# Shaping a nanobody against plantacyanin

Plantacyanin is a small blue copper protein of flowering plants.

Target sequence: MAIMGRSSASTFGIILLMCLLLQYETIHAATHVVGGKRGWTFNVADWPNGKTFNVGDVLEFKYSPLFHNVVAVDSDGYNNCIASTDAKELKSGKDRITLSTGTYYFICSRFDHCSLGMKLAVTAV

Starting nanobody: QVQLVESGGGMVQPGGSLRLSCAASGFTQIPFSMSWVRRAPGKGPEWVSTIVIKTGKTSYADSVKGRFTISRDNAKNTLYLQMNSLKPEDTALYYCTALAISYPGGNLEADYYWGQGTQVTVSS

Modelled complex:
């Protein structure tokens, strides 16, 4: 119990600062529901237009996993609606992706959905 | 008003067959695709099969491949699911669904429609 003095005050200050920093990042980090109220669906390729995406922001893909998935692709896969054989498939129906610096491409690889505009290109800075 | 009405469910012994029907009405344009989805007791919904109307391309869940056949009669606007070699694990409420694509004002809109379902029970 002799460790409660100065160490306890410093520990409380560090914990309080970490809590404030976590709240600050939560307040400033945005969650973007892809496609807005319609969610991850057809014709969402233009949804990012006019939006700003920052490092630390979260993309949230809401959809029925009965009919859709989320596949990360490169720019060629985005343009041609092709997923590589080793691409990671997300299919939970509520997938969340935290953005780092760079450009991200996603498609739905089910049926012909990507060609119906179920695709997304986002750049985070 | 769009309506999807399933029929053809019932009780059947293992190894038996049933054909489900789904009468579709009220669409202003032919649906992009139609699907069968089933919900077994105590489980979430499971996709069974889809047909893309324009191309006729069909897809099946692994659990039903080779046993079930999806088809559509465009003249009657009716979707079918022929179910052969039925097993107890095929027991479920079977729903007909349709994906409608439209371009009101030049913007793509997608709408999903569901029927009420028809019960299939496979037991001795």
């Amino acid at each position: 119990m002799a460790i409660m003095g100065r160490s306890s005050a410093s520990t409380f200050g560090i914990i309080l600062l970490m809590c404030l920093l976590l709240q600050y990042e939560t307040i400033h980090a945005a969650t973007h529901v892809v496609g807005g109220k319609r969610g991850w669906t057809f014709n969402v390729a233009d949804w990012p237009n006019g939006k700003t995406f920052n490092v630390g922001d979260v993309l949230e893909f809401k959809y029925s996993p009965l009919f859709h998935n989320v596949v990360a692709v490169d720019s060629d896969g985005y343009n041609n609606c092709i997923a590589s054989t080793d691409a990671k498939e997300l299919k939970s129906g509520k997938d969340r992706i935290t953005l780092s610096t760079g450009t991200y491409y996603f498609i739905c690889s089910r049926f012909d959905h990507c060609s119906l505009g179920m695709k997304l290109a986002v750049t985070a800075v | 008003q769009v309506q999807l009405v399933e029929s053809g469910g019932g009780m059947v012994q293992p190894g038996g067959s049933l054909r489900l029907s789904c009468a579709a009405s009220g669409f202003t344009q032919i649906p992009f695709s139609m699907s069968w989805v089933r919900r077994a007791p105590g489980k979430g919904p499971e996709w069974v099969s889809t047909i893309v109307i324009k191309t006729g391309k069909t897809s099946y869940a692994d659990s039903v491949k080779g046993r079930f056949t999806i088809s559509r009669d465009n003249a009657k606007n009716t979707l079918y699911l022929q179910m052969n070699s039925l097993k107890p694990e095929d027991t479920a409420l079977y729903y007909c669904t349709a994906l409608a694509i439209s371009y009101p004002g030049g913007n793509l809109e997608a709408d999903y429609y569901w029927g009420q379902g028809t019960q299939v029970t496979v037991s001795s």

The site lies mostly in loops and presents the target's hydrophobic F42, L66, F67, F111 and L116 beside polar N43, H68 and D112. The nanobody meets it with its three CDR loops and framework residues V37, P45, W47 and W114. Numbering is sequential along each chain and follows no antibody scheme.

All structures and binding effects here are computed, and none has been tested experimentally. Each candidate makes replacements in the running best, initially the starting nanobody.

## CDR3 and the target's aromatic loops

Does S33G+P104D+A110P favour binding or disfavour it?

Prediction: It strongly disfavours binding. In the starting binder, A110 rests against target F42, while S33 and P104 have no lasting contacts. The candidate cannot be placed reliably on the target, and no single replacement can be blamed.

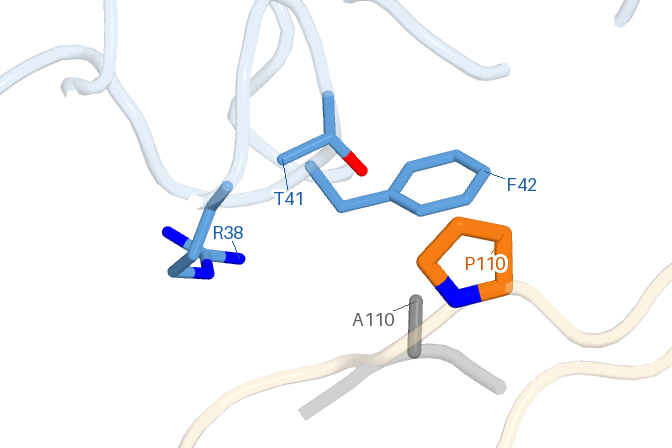
A110P near target R38, T41 and F42, with the old side chain gray, the new one orange and target residues blue. Dashes in these pictures mark polar contacts in a single prediction; the discussion ignores those that don't recur across predictions.

Were the binder to carry T50M+T97I+Y112F, how would it fare relative to the running best?

Prediction: Likely on par, so the starting design stays. Binder M50 still meets target F111, and I97 leans on target F67, which threonine only grazed. Binder F112 keeps its contact with F67 but, lacking a hydroxyl, gives up the hydrogen bond to target H68. Binder V37 also leaves F67, so gains and losses may cancel.

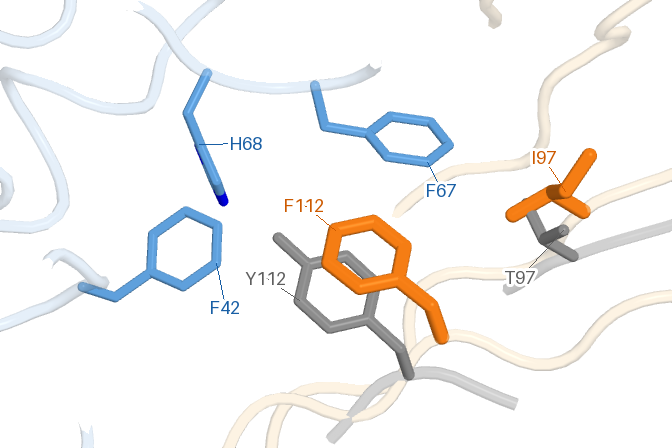
Y112F and T97I with target F42, F67 and H68.

Might the Y112N variant be expected to bind the target more poorly?

Prediction: Yes, much poorer binding is expected. The tyrosine lay against target F67 and hydrogen-bonded to target H68; with asparagine, no dependable binding arrangement emerges. A short, polar side chain probably cannot cover the phenylalanine ring.

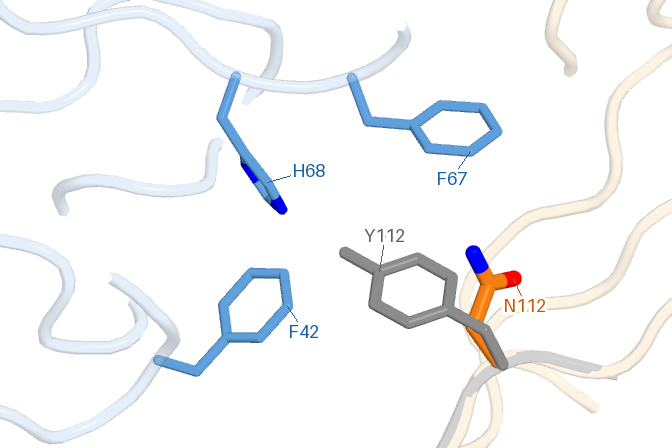
Y112N, superimposed on the earlier design's pose, with target F42, F67 and H68.

Does S59T+A110L+Y112L favour binding or disfavour it?

Prediction: It disfavours binding by a wide margin. Binder S59 had brushed target F111, A110 had met target F42, and Y112 had engaged target F67 and H68. Leucine might crowd position 110, but the candidate's placement is too uncertain to tell.

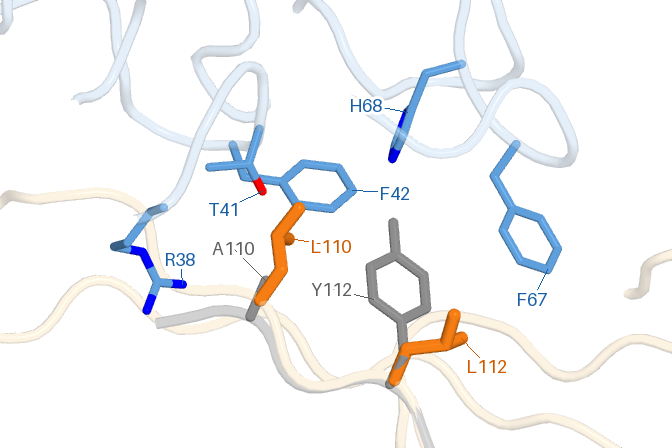
A110L and Y112L, overlaid on the earlier design's pose, near target F42, F67 and H68.

## CDR1 and the rim of the site

How would a binder carrying P31I+F32Y+P104S fare relative to the running best?

Prediction: Likely far better, and it becomes the running best. Binder F32 touched only target L116. Y32 keeps that contact, meets target H113 and hydrogen-bonds to target D112, whose carboxylate suits a hydroxyl donor. Binder V52 and K57 settle against target F111 and binder L99 against target F67, while framework V37 and W47 lose F67 and F111 respectively.

Binder positions 31 and 104 have no steady contact before or after. That makes F32Y a plausible contributor, though no candidate isolates it.

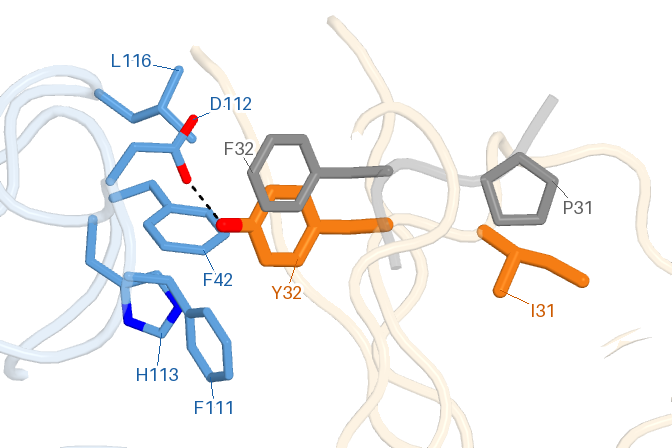
F32Y and P31I with target F111, D112, H113 and L116.

Might the N107D variant be expected to bind more poorly?

Prediction: Yes, poorer binding is expected. Binder N107 hydrogen-bonds to target N43, which aspartate hardly reaches, and binder L99 loses target F67. An amide can donate a hydrogen bond whereas a carboxylate cannot, which may explain the preference.

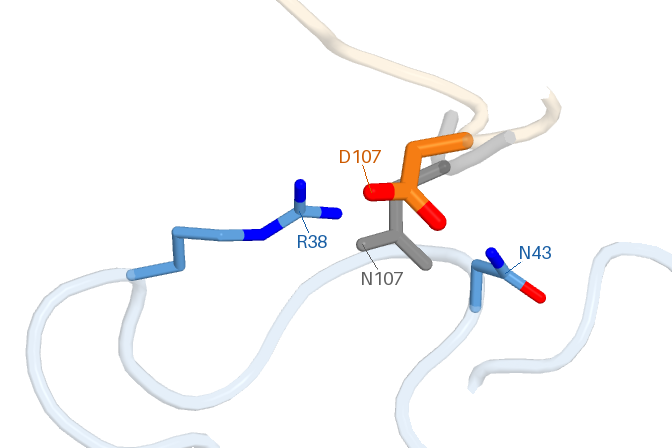
N107D with target R38 and N43.

## CDR2 at target F111

Does T50L favour binding or disfavour it?

Prediction: It disfavours binding. Leucine meets target F111 as threonine did, and binder W47 regains that ring, but binder V52 and K57 lose it and Y32 leaves target H113. The branched leucine may unsettle its neighbours. Size alone seems an insufficient explanation, since flexible methionine was tolerated in an earlier combination.

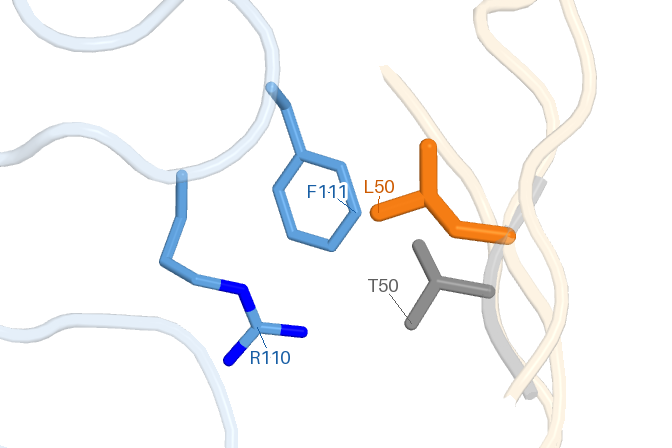
T50L with target R110 and F111.

Were the binder to carry V52K+L108Y+Y112A, how would it compare with the running best?

Prediction: Likely far worse. Binder position 52 trades contact with target F111 for a salt bridge to target D112. Y108 still touches target F42 and L116 but lacks leucine's backbone hydrogen bond to target R38. A112 retains target F67 without the bond to H68. The new charge pair evidently does not offset the combined changes.

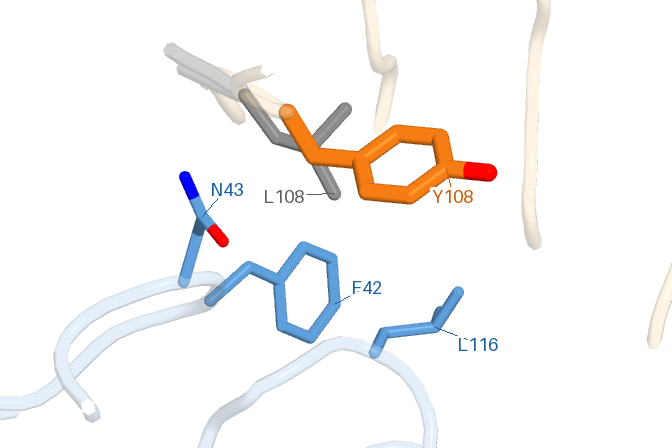
L108Y with target F42, N43 and L116.

Might V52A be expected to weaken binding?

Prediction: Yes, and severely. Valine lies against target F111, whereas alanine makes no lasting contact. Binder Y32, K57 and L99 also lose target H113, F111 and F67 respectively, although binder W47 gains F111. In this pose, valine's two extra carbons appear to support packing well beyond their own position.

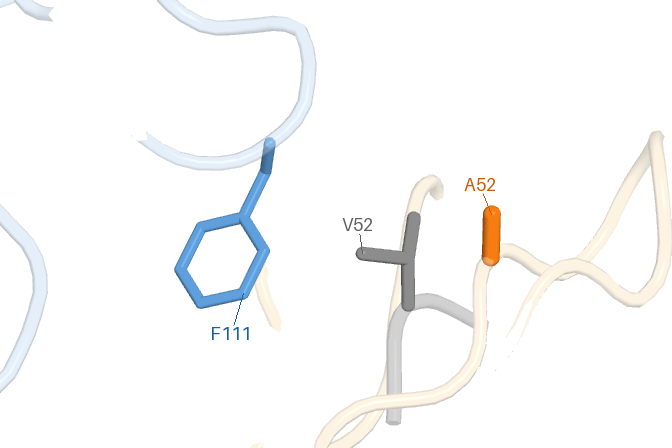
V52A with target F111.

## CDR3 at target F67

Does T58D+T97N+L99V favour binding or disfavour it?

Prediction: It disfavours binding. Binder position 58 loses a glancing touch on target F111, N97 stays against target F67, and the shorter V99 keeps target F42 but no longer reaches F67. Other losses include binder I101's contact with F42 and binder E109's salt bridge to target R38. Thinner hydrophobic cover is a possible cause.

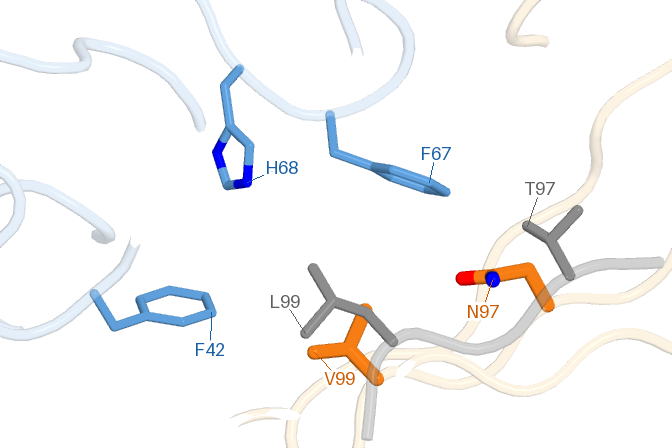
L99V and T97N with target F42, F67 and H68.

With Y112L alone, how would the binder fare relative to the running best?

Prediction: Likely on par, and the replacement is not kept. Leucine preserves the contact with target F67, while the hydrogen bond to target H68 disappears, as does that between binder N107 and target N43. Set beside Y112N, this suggests that hydrophobic bulk matters more at position 112 than the hydroxyl does.

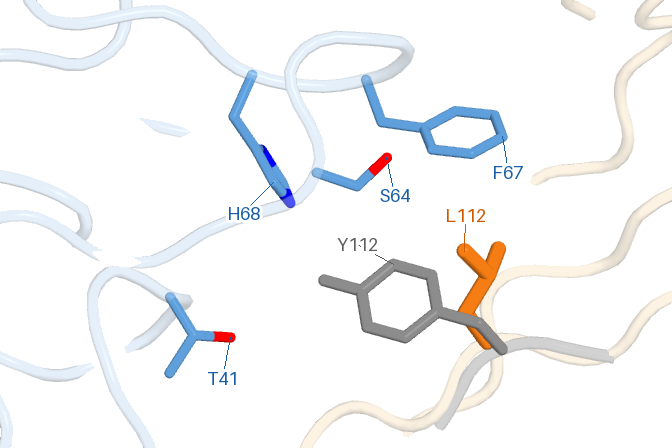
Y112L with target T41, S64, F67 and H68.

## The CDR loops around target F111 and F42

Might the S33E variant be expected to bind more poorly?

Prediction: No; it should bind better, and it becomes the running best. Serine had no steady partner, whereas glutamate reaches target F111 and H113 and hydrogen-bonds to the histidine. Its methylene groups plausibly suit the rings while its carboxylate accepts the bond.

The pose also shifts. Binder V37, W47 and Y112 gain target F67, F111 and F42 respectively, while binder Y32 leaves H113 and binder V52 and K57 leave F111.

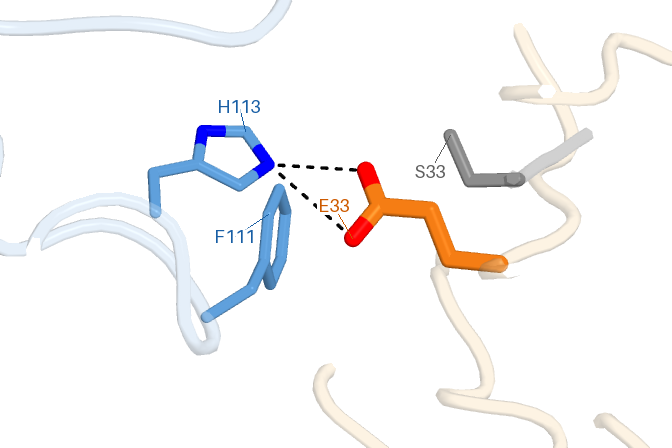
S33E with target F111 and H113.

Does T50Y favour binding or disfavour it?

Prediction: It disfavours binding. Tyrosine maintains the contact with target F111, and binder Y112 gains a hydrogen bond to target H113. However, binder W47, S59 and Y112 lose their packing against target L66, F111 and H68 respectively. Like leucine, the rigid ring may be awkward to accommodate here.

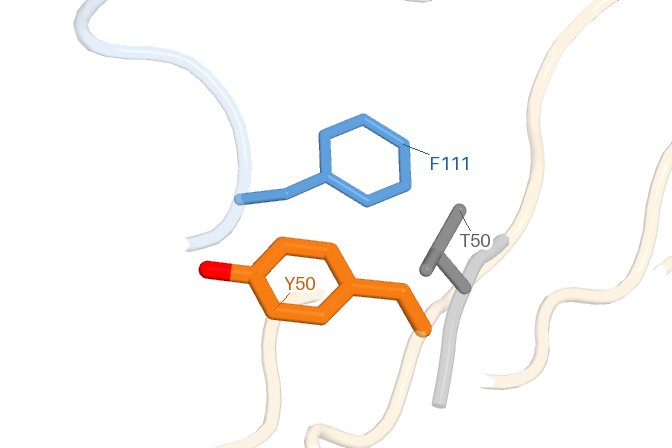
T50Y with target F111.

Were the binder to carry E33V+L99Y+L108I, how would it fare relative to the running best?

Prediction: Likely far worse. Binder E33 had engaged target F111 and H113, L99 had met target F42, and L108 had met target L116. The candidate yields no trustworthy complex. Valine cannot supply glutamate's side-chain hydrogen bond, though the other replacements may also contribute.

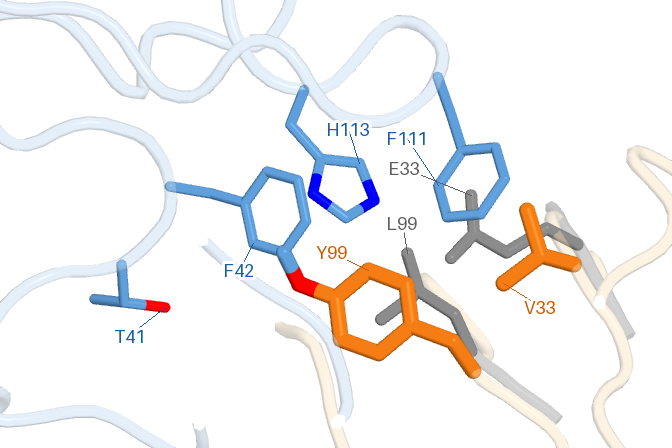
L99Y and E33V with target F42, F111 and H113.

Might the E33A variant be expected to bind more poorly?

Prediction: Yes, far poorer binding is expected. Alanine lacks both glutamate's reach toward target F111 and its acceptor for target H113, and the binder no longer docks convincingly. Since the small serine supported a pose earlier, polarity may matter here as well as length.

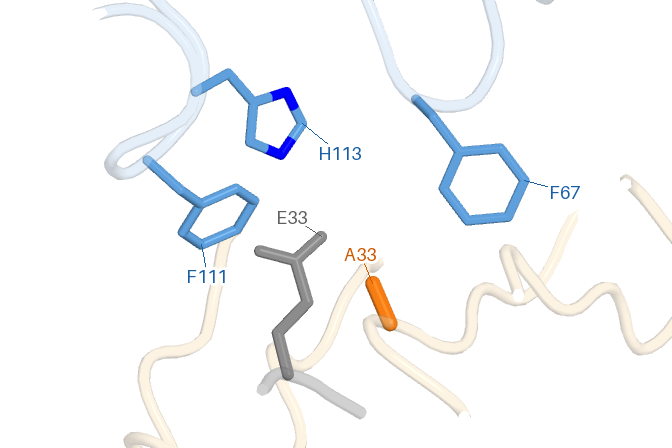
E33A with target F67, F111 and H113.

Does E109N favour binding or disfavour it?

Prediction: Neither, it seems, and the running best stands. In the shifted pose, neither side chain holds a steady contact with the target, which probably explains why the charge is dispensable.

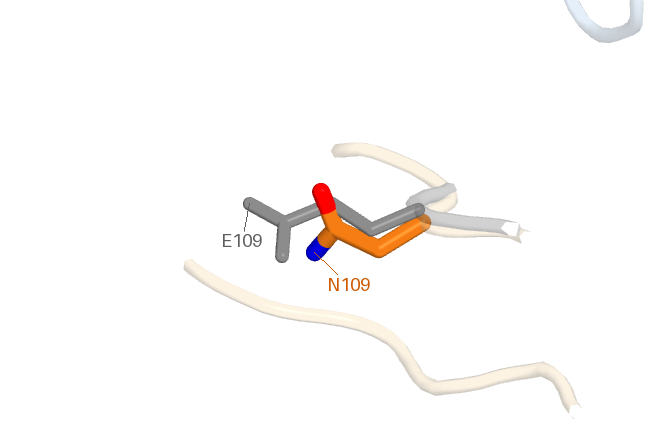
E109N, with no target residue near enough to be drawn.

How would a binder carrying E33V+L99W+I101L compare with the running best?

Prediction: Likely far worse. Binder E33 had met target F111 and H113, L99 had rested on target F42, and I101 had no lasting contact. No reliable placement is found for the candidate. Losing glutamate is a plausible cause given E33A, so tryptophan's own effect remains unknown.

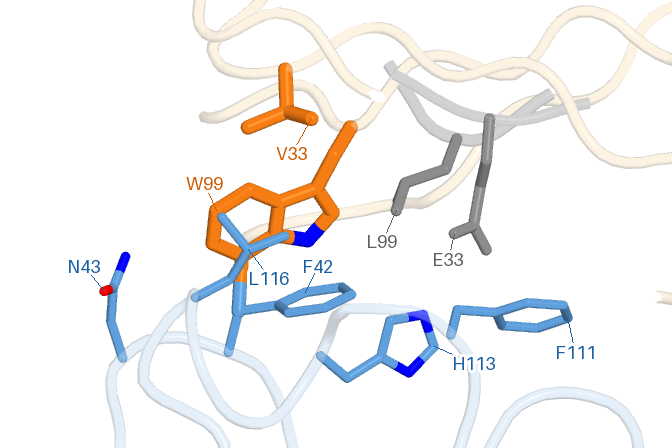
L99W and E33V with target F42, F111 and H113.

## The whole interface

The best design overall carries P31I+F32Y+S33E+P104S. It is predicted to bind far better than the starting nanobody, with a confidently modelled interface.

Final sequence: QVQLVESGGGMVQPGGSLRLSCAASGFTQIIYEMSWVRRAPGKGPEWVSTIVIKTGKTSYADSVKGRFTISRDNAKNTLYLQMNSLKPEDTALYYCTALAISYSGGNLEADYYWGQGTQVTVSS

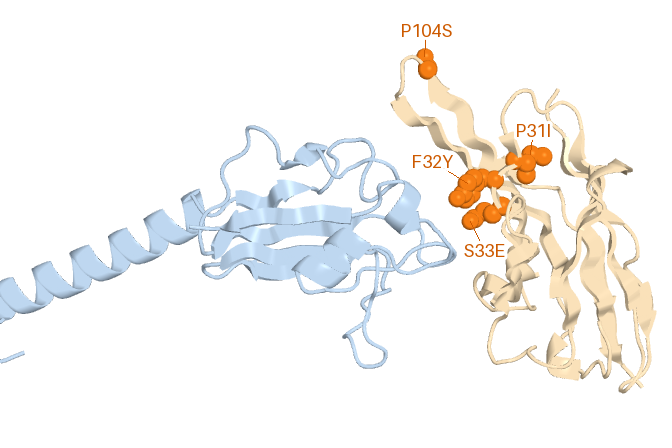
The final complex, with the target pale blue, the binder pale orange and side chains that differ from the start as orange spheres.

The predictions favour broad hydrophobic cover with well-placed polar groups. In the binder's CDR1, they favour glutamate at 33 against target F111 and H113 and, less certainly, tyrosine at 32 beside target D112 and L116. Binder position 112 calls for a sizeable hydrophobic side chain against target F67, either tyrosine or leucine.

The binder's V37, P45, W47, T97 and W114 cover target L66 and F67, its L99 and A110 cover target F42, and its L108 meets target L116. Near target F111, the predictions support keeping the binder's compact T50 and V52, although the evidence for valine predates the pose shift.

Replacements to avoid in the binder are alanine at 33 or 52, leucine or tyrosine at 50, aspartate at 107 and asparagine at 112. Changes at 99, 108 and 110 also warrant caution, though they fare poorly in combinations that leave their individual effects unresolved.